The target is a bacterial protein containing an RNase H type-1 domain, and the sequence used here may cover only that domain.

Target sequence: MTRELVVEADGGSRGNPGPAAGGAVVIDPASGEVLAEVGVWVGVATNNVAEYSGMLAGVRRALEIEPNAHLTVRMDSKLVVEQMMGRWKIKHPAMAELAHEARLLLTGTPVRFEWVPRLQNSRADKCANDAMDARASFSR

The starting design is a helical minibinder of 65 residues: QTEEEISLKEMKEEVEKMVKEGKDGHDILEAADNYSKDSGHDFFKEAIDFLASFDPLRDFIRDLQ

The site on the target combines acidic residues (Asp10, Glu51, Asp76), helical surface around Asn47, Asn48, Lys78 and Leu79, a loop running from Arg87 through Trp88 to His92, and a stretch from Trp115 to Arg118. All structures and changes in binding described here are computed, not measured.

## Mutant 1: G40S

Binder Gly40 sits in a loop and only grazes target Trp115 and Pro117. Taken on its own, G40S is predicted to be binding-neutral, and it is not kept. Serine stays just as peripheral, and small contact gains at binder Glu30 and Asp33 bring no evident benefit.

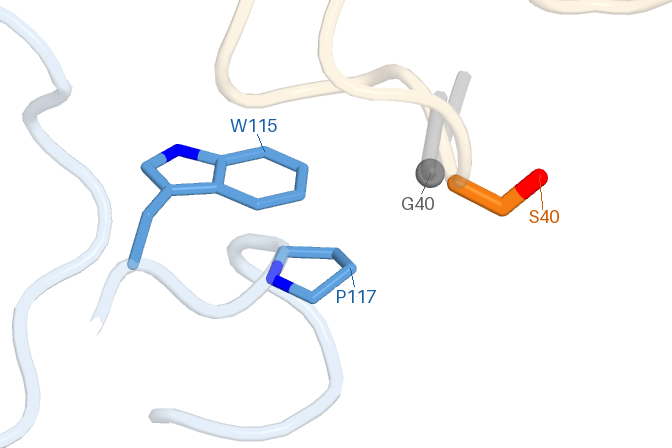
G40S, with the old side chain in gray, the new one in orange, and target Trp115 and Pro117 in blue. Dashes in these pictures mark polar contacts in a single prediction; the text goes by what most predictions agree on, which may be fewer bonds.

## Mutant 2: E30N

Glu30, on binder helix 2, hydrogen-bonds to target Asn16 and Asn47. With E30N, predicted binding moves in neither direction, so glutamate stays. Asparagine hardly reaches those residues, and binder Phe44 loses contact with target Leu79. The glutamate's hydrogen bonds appear dispensable.

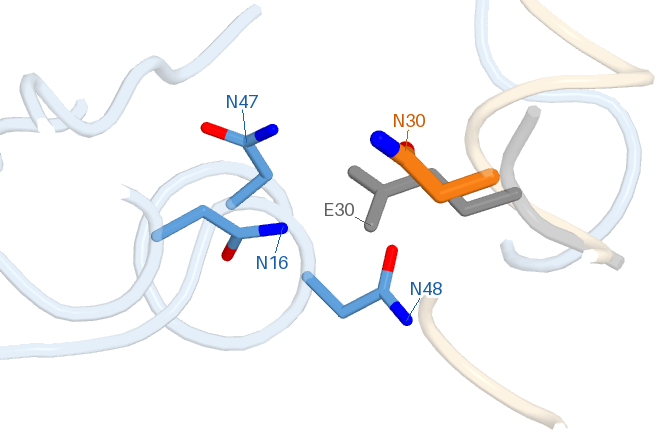
E30N beside target Asn16, Asn47 and Asn48.

## Mutant 3: K37Q

Lys37, on binder helix 2, forms salt bridges with target Glu51 and Asp76 and a backbone hydrogen bond with Arg118. The K37Q mutant is predicted to perform worse than the best design so far and is dropped. Its pose is uncertain, but neutral glutamine cannot form salt bridges, which likely explains the loss.

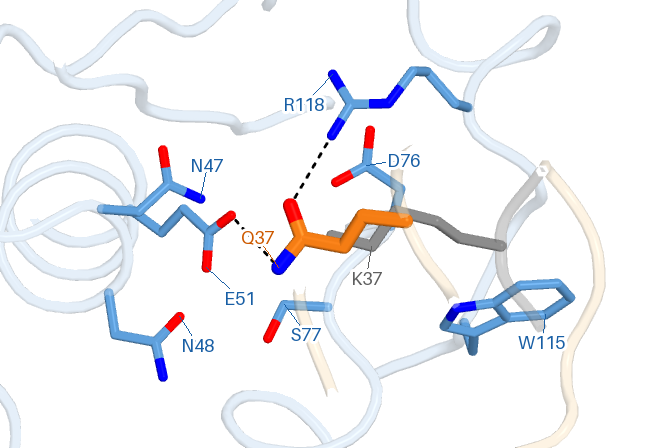
K37Q among target residues including Glu51, Asp76 and Arg118.

## Mutant 4: D33W

Asp33, on binder helix 2, hydrogen-bonds to the backbone of target Lys78. The model says D33W greatly weakens the interface, and it is rejected. No reliable pose emerges. Tryptophan cannot accept that hydrogen bond and may also be too bulky.

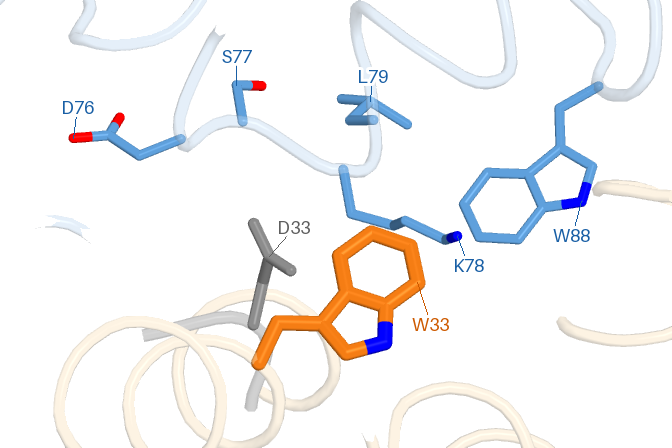
D33W near target Ser77, Lys78, Leu79 and Trp88.

## Mutant 5: F44R

Phe44, on binder helix 3, nestles against target Lys78, Leu79, Glu82 and Trp88. The expectation is that F44R weakens binding severely, so phenylalanine stays. The mutant cannot be placed with confidence. A charged group is probably a poor substitute for a ring that covers largely nonpolar surface.

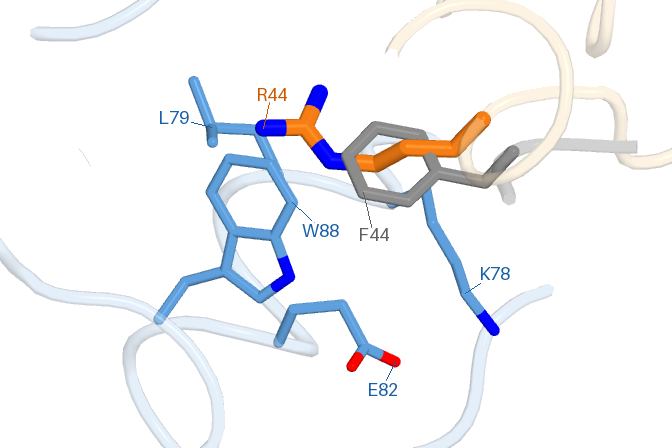
F44R laid onto the earlier design's pose, with target Lys78, Leu79, Glu82 and Trp88.

## Mutant 6: D33A

D33A removes the binder carboxylate that bonds to the backbone of target Lys78. By itself, it appears in the prediction to disfavor binding strongly, and it is discarded. The pose is unresolved. Since both small and large replacements fare badly, the missing polar contact is a likelier cause than crowding alone.

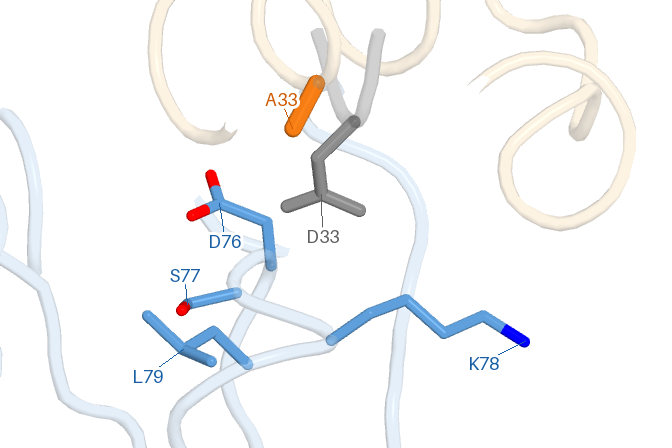
D33A next to target Asp76, Ser77, Lys78 and Leu79.

## Mutant 7: K37R

K37R replaces the binder lysine that pairs with target Glu51 and Asp76. Predicted binding holds level, and lysine is retained. Arginine preserves those salt bridges, adds a hydrogen bond to the Asp76 backbone and touches target Ser77. Read alongside K37Q, this suggests that positive charge matters more than the group carrying it.

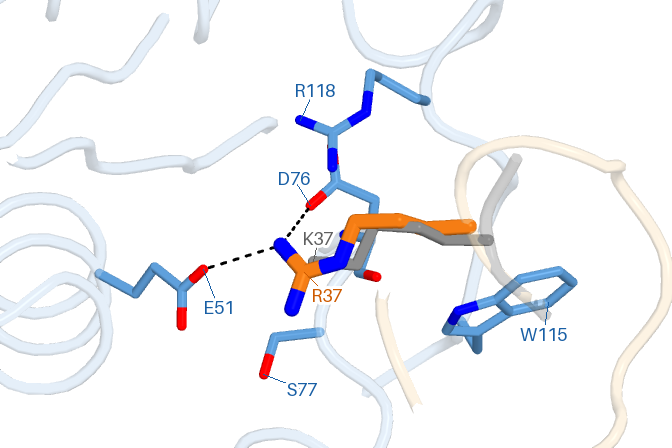
K37R with target Glu51, Asp76, Ser77 and Arg118.

## Mutant 8: D38K

Asp38, on binder helix 2, makes a salt bridge with target Arg118. The D38K mutant is computed to perform on par with the best design so far and is not adopted. Lysine only brushes Arg118, while binder Asp33 gains a hydrogen bond to the backbone of target Leu79. The salt bridge may be worth little, or its loss may be offset.

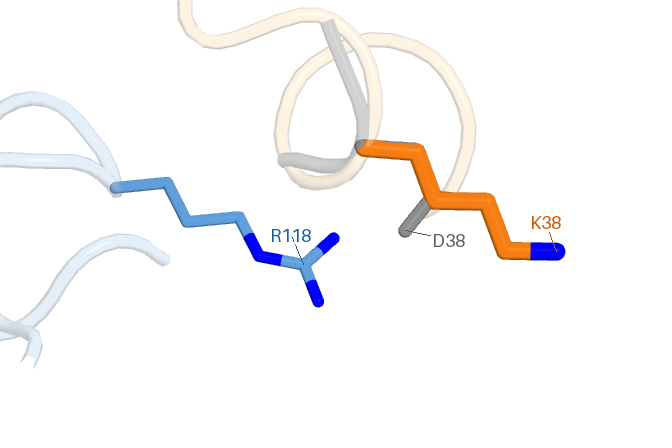
D38K near target Arg118, with the old binder laid onto the new pose.

## Mutant 9: H26N and I48K

His26, on binder helix 2, rests against target His92, and Ile48, on helix 3, against target Trp88. According to the model, H26N with I48K weakens the interface, and neither is kept. There is no dependable pose. A charge in place of nonpolar contact with Trp88 could be costly, but the two effects cannot be separated.

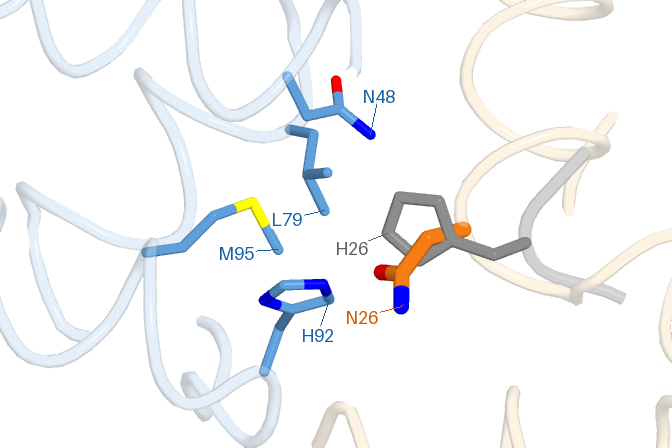
H26N with target Asn48, Leu79, His92 and Met95.

## Mutant 10: L64M

Leu64, on binder helix 4, lies against target Trp88 and shares a backbone hydrogen bond with Lys89. L64M is expected to strengthen binding and is carried forward. Methionine keeps these contacts and also reaches target Lys91, while binder Ile61 settles against Trp88. The longer, more flexible side chain probably fits this loop better.

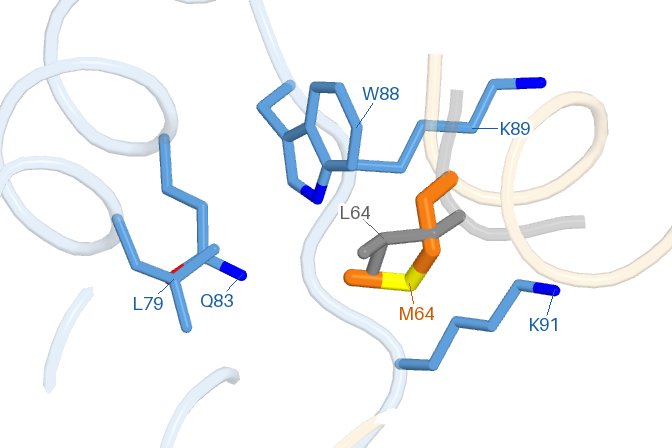
L64M beside target Trp88, Lys89 and Lys91.

## Mutant 11: R62K

Arg62, on binder helix 4, has no lasting contact with the target. In isolation, R62K looks binding-neutral in the prediction and is left out. Lysine makes no lasting contact either, and it preserves the charge.

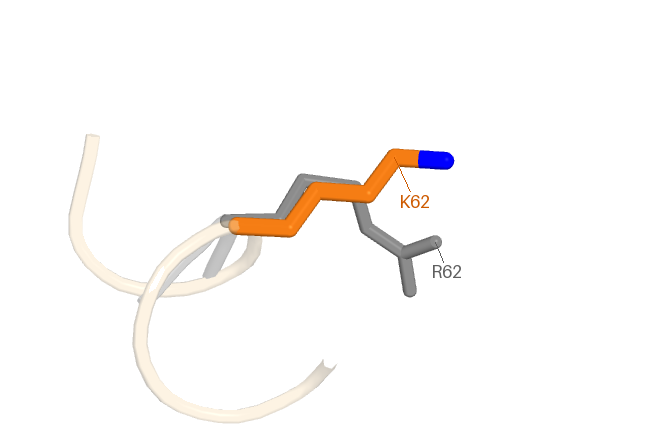
R62K, with no target residue near enough to draw.

## Mutant 12: I48Y

I48Y puts an aromatic ring where binder Ile48 meets target Trp88. The predicted direction for binding is sharply downward, and the mutation is rejected. With no trustworthy pose, the cause is a matter of inference: tyrosine may be too large for the space beside Trp88.

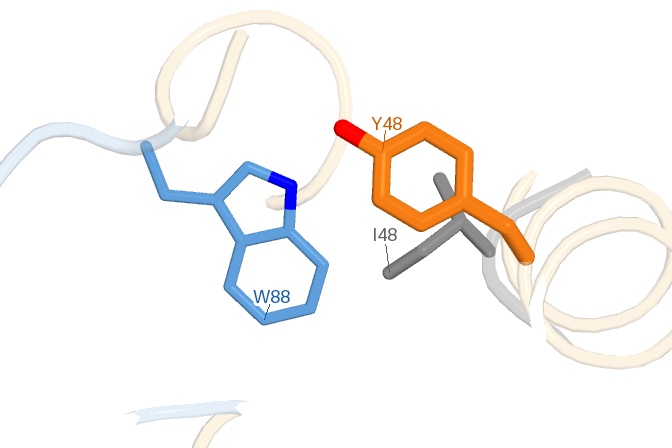
I48Y next to target Trp88.

## Mutant 13: K9E

Lys9, on binder helix 1, makes no persistent target contact. The K9E mutant is predicted to outperform the best design so far, so this mutation joins L64M. Glutamate also stays off the interface, and contacts do not explain the gain. Longer-range attraction to the site's basic residues is one possibility.

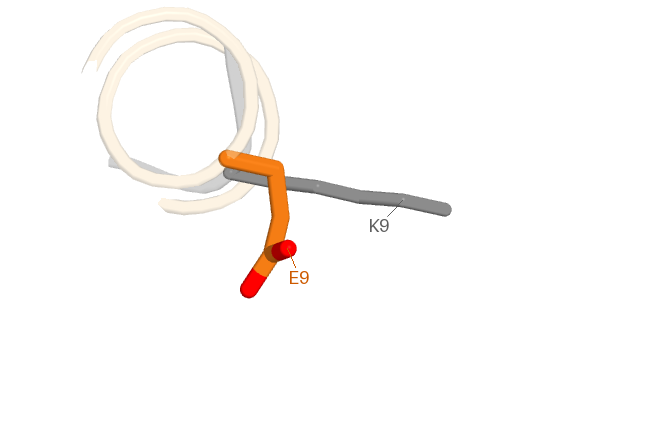
K9E, with no target residue within drawing distance.

## Mutant 14: I48V

I48V shortens the binder side chain that touches target Trp88 by one carbon. The model indicates a stronger interface, and the mutation is kept. Valine still contacts Trp88 and gains no new partner. Given the tyrosine and lysine mutants, a compact nonpolar residue seems to fit best here.

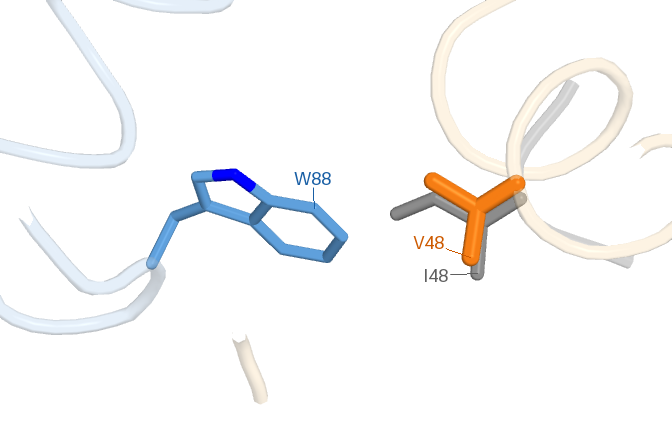
I48V next to target Trp88.

## Mutant 15: E30A and F44V

In the best design so far, binder Glu30 only skims target Asn16, Asn47 and Asn48, while Phe44 presses against target Lys78, Leu79, Glu82 and Trp88. E30A with F44V is expected to weaken binding greatly, and both are dropped. The pose is uncertain. The earlier E30N and F44R results point toward loss of the ring, though neither mutation is tested alone.

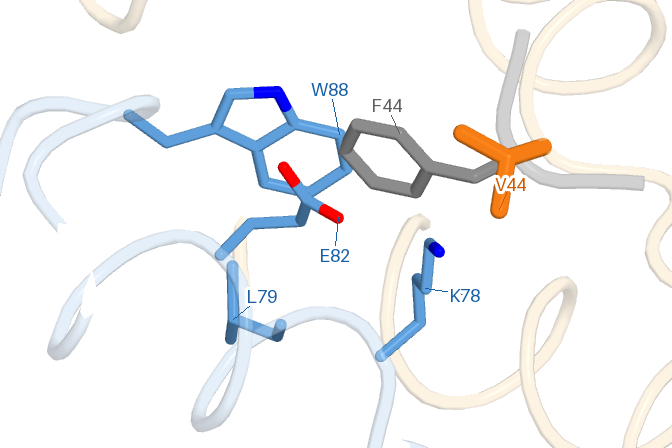
F44V with target Lys78, Leu79, Glu82 and Trp88.

## Mutant 16: L8F and D38Q

Leu8, on binder helix 1, has no stable target contact, whereas binder Asp38 pairs with target Arg118. Taken together, L8F and D38Q are predicted to favor binding, and both are kept. Phe8 remains off the interface, and Gln38 scarcely meets Arg118. Binder Asp33 gains hydrogen bonds to target Ser77 and the Leu79 backbone, while binder Lys37 loses its backbone bond to Arg118. Helix 2 may seat better, but neither mutation can be credited alone.

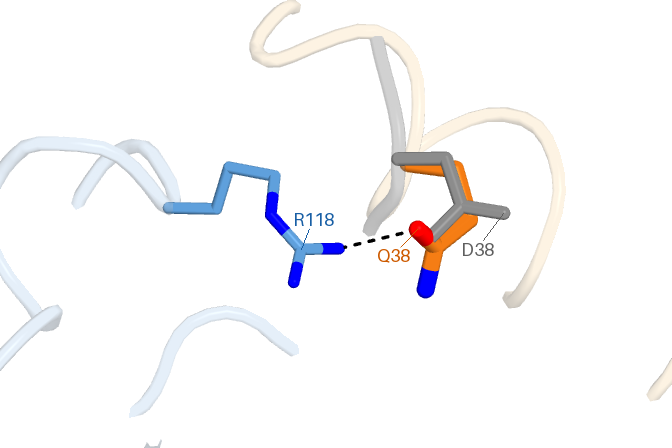
D38Q near target Arg118, with the old binder laid onto the new pose.

## The best design and what the target wants

The best design overall carries L8F, K9E, D38Q, I48V and L64M. It is predicted to bind far better than the start, and its interface is modelled with confidence.

Final sequence: QTEEEISFEEMKEEVEKMVKEGKDGHDILEAADNYSKQSGHDFFKEAVDFLASFDPLRDFIRDMQ

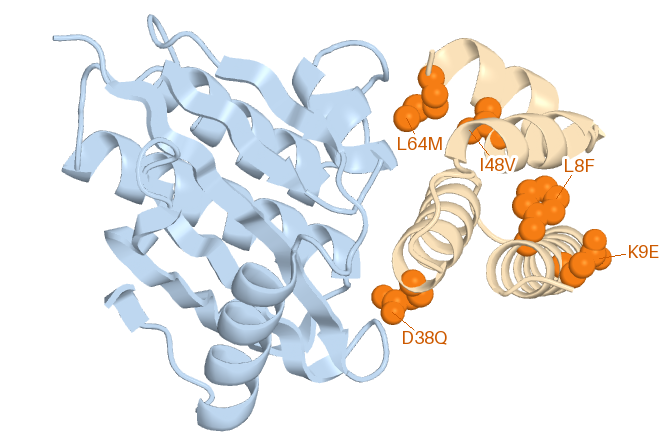
The final complex, with the target in pale blue, the binder in pale orange, and side chains that differ from the start as orange spheres.

The predictions favor polar anchors on binder helix 2. Position 33 suits an aspartate, which hydrogen-bonds to target Ser77 and the backbone of Lys78 and Leu79. Position 37 calls for lysine or arginine facing target Glu51 and Asp76, and the final lysine also reaches Asp10.

They also favor nonpolar cover around target Leu79 and Trp88: phenylalanine at binder position 44, a compact valine at 48 and methionine at 64, supported by Leu29 and Ile61. Binder positions 30, 38, 40 and 62 look more forgiving, at least for the single mutations tried. The changes to avoid, by these predictions, are removing the carboxylate at 33, neutralizing 37, giving up the ring at 44 and placing a bulky aromatic at 48.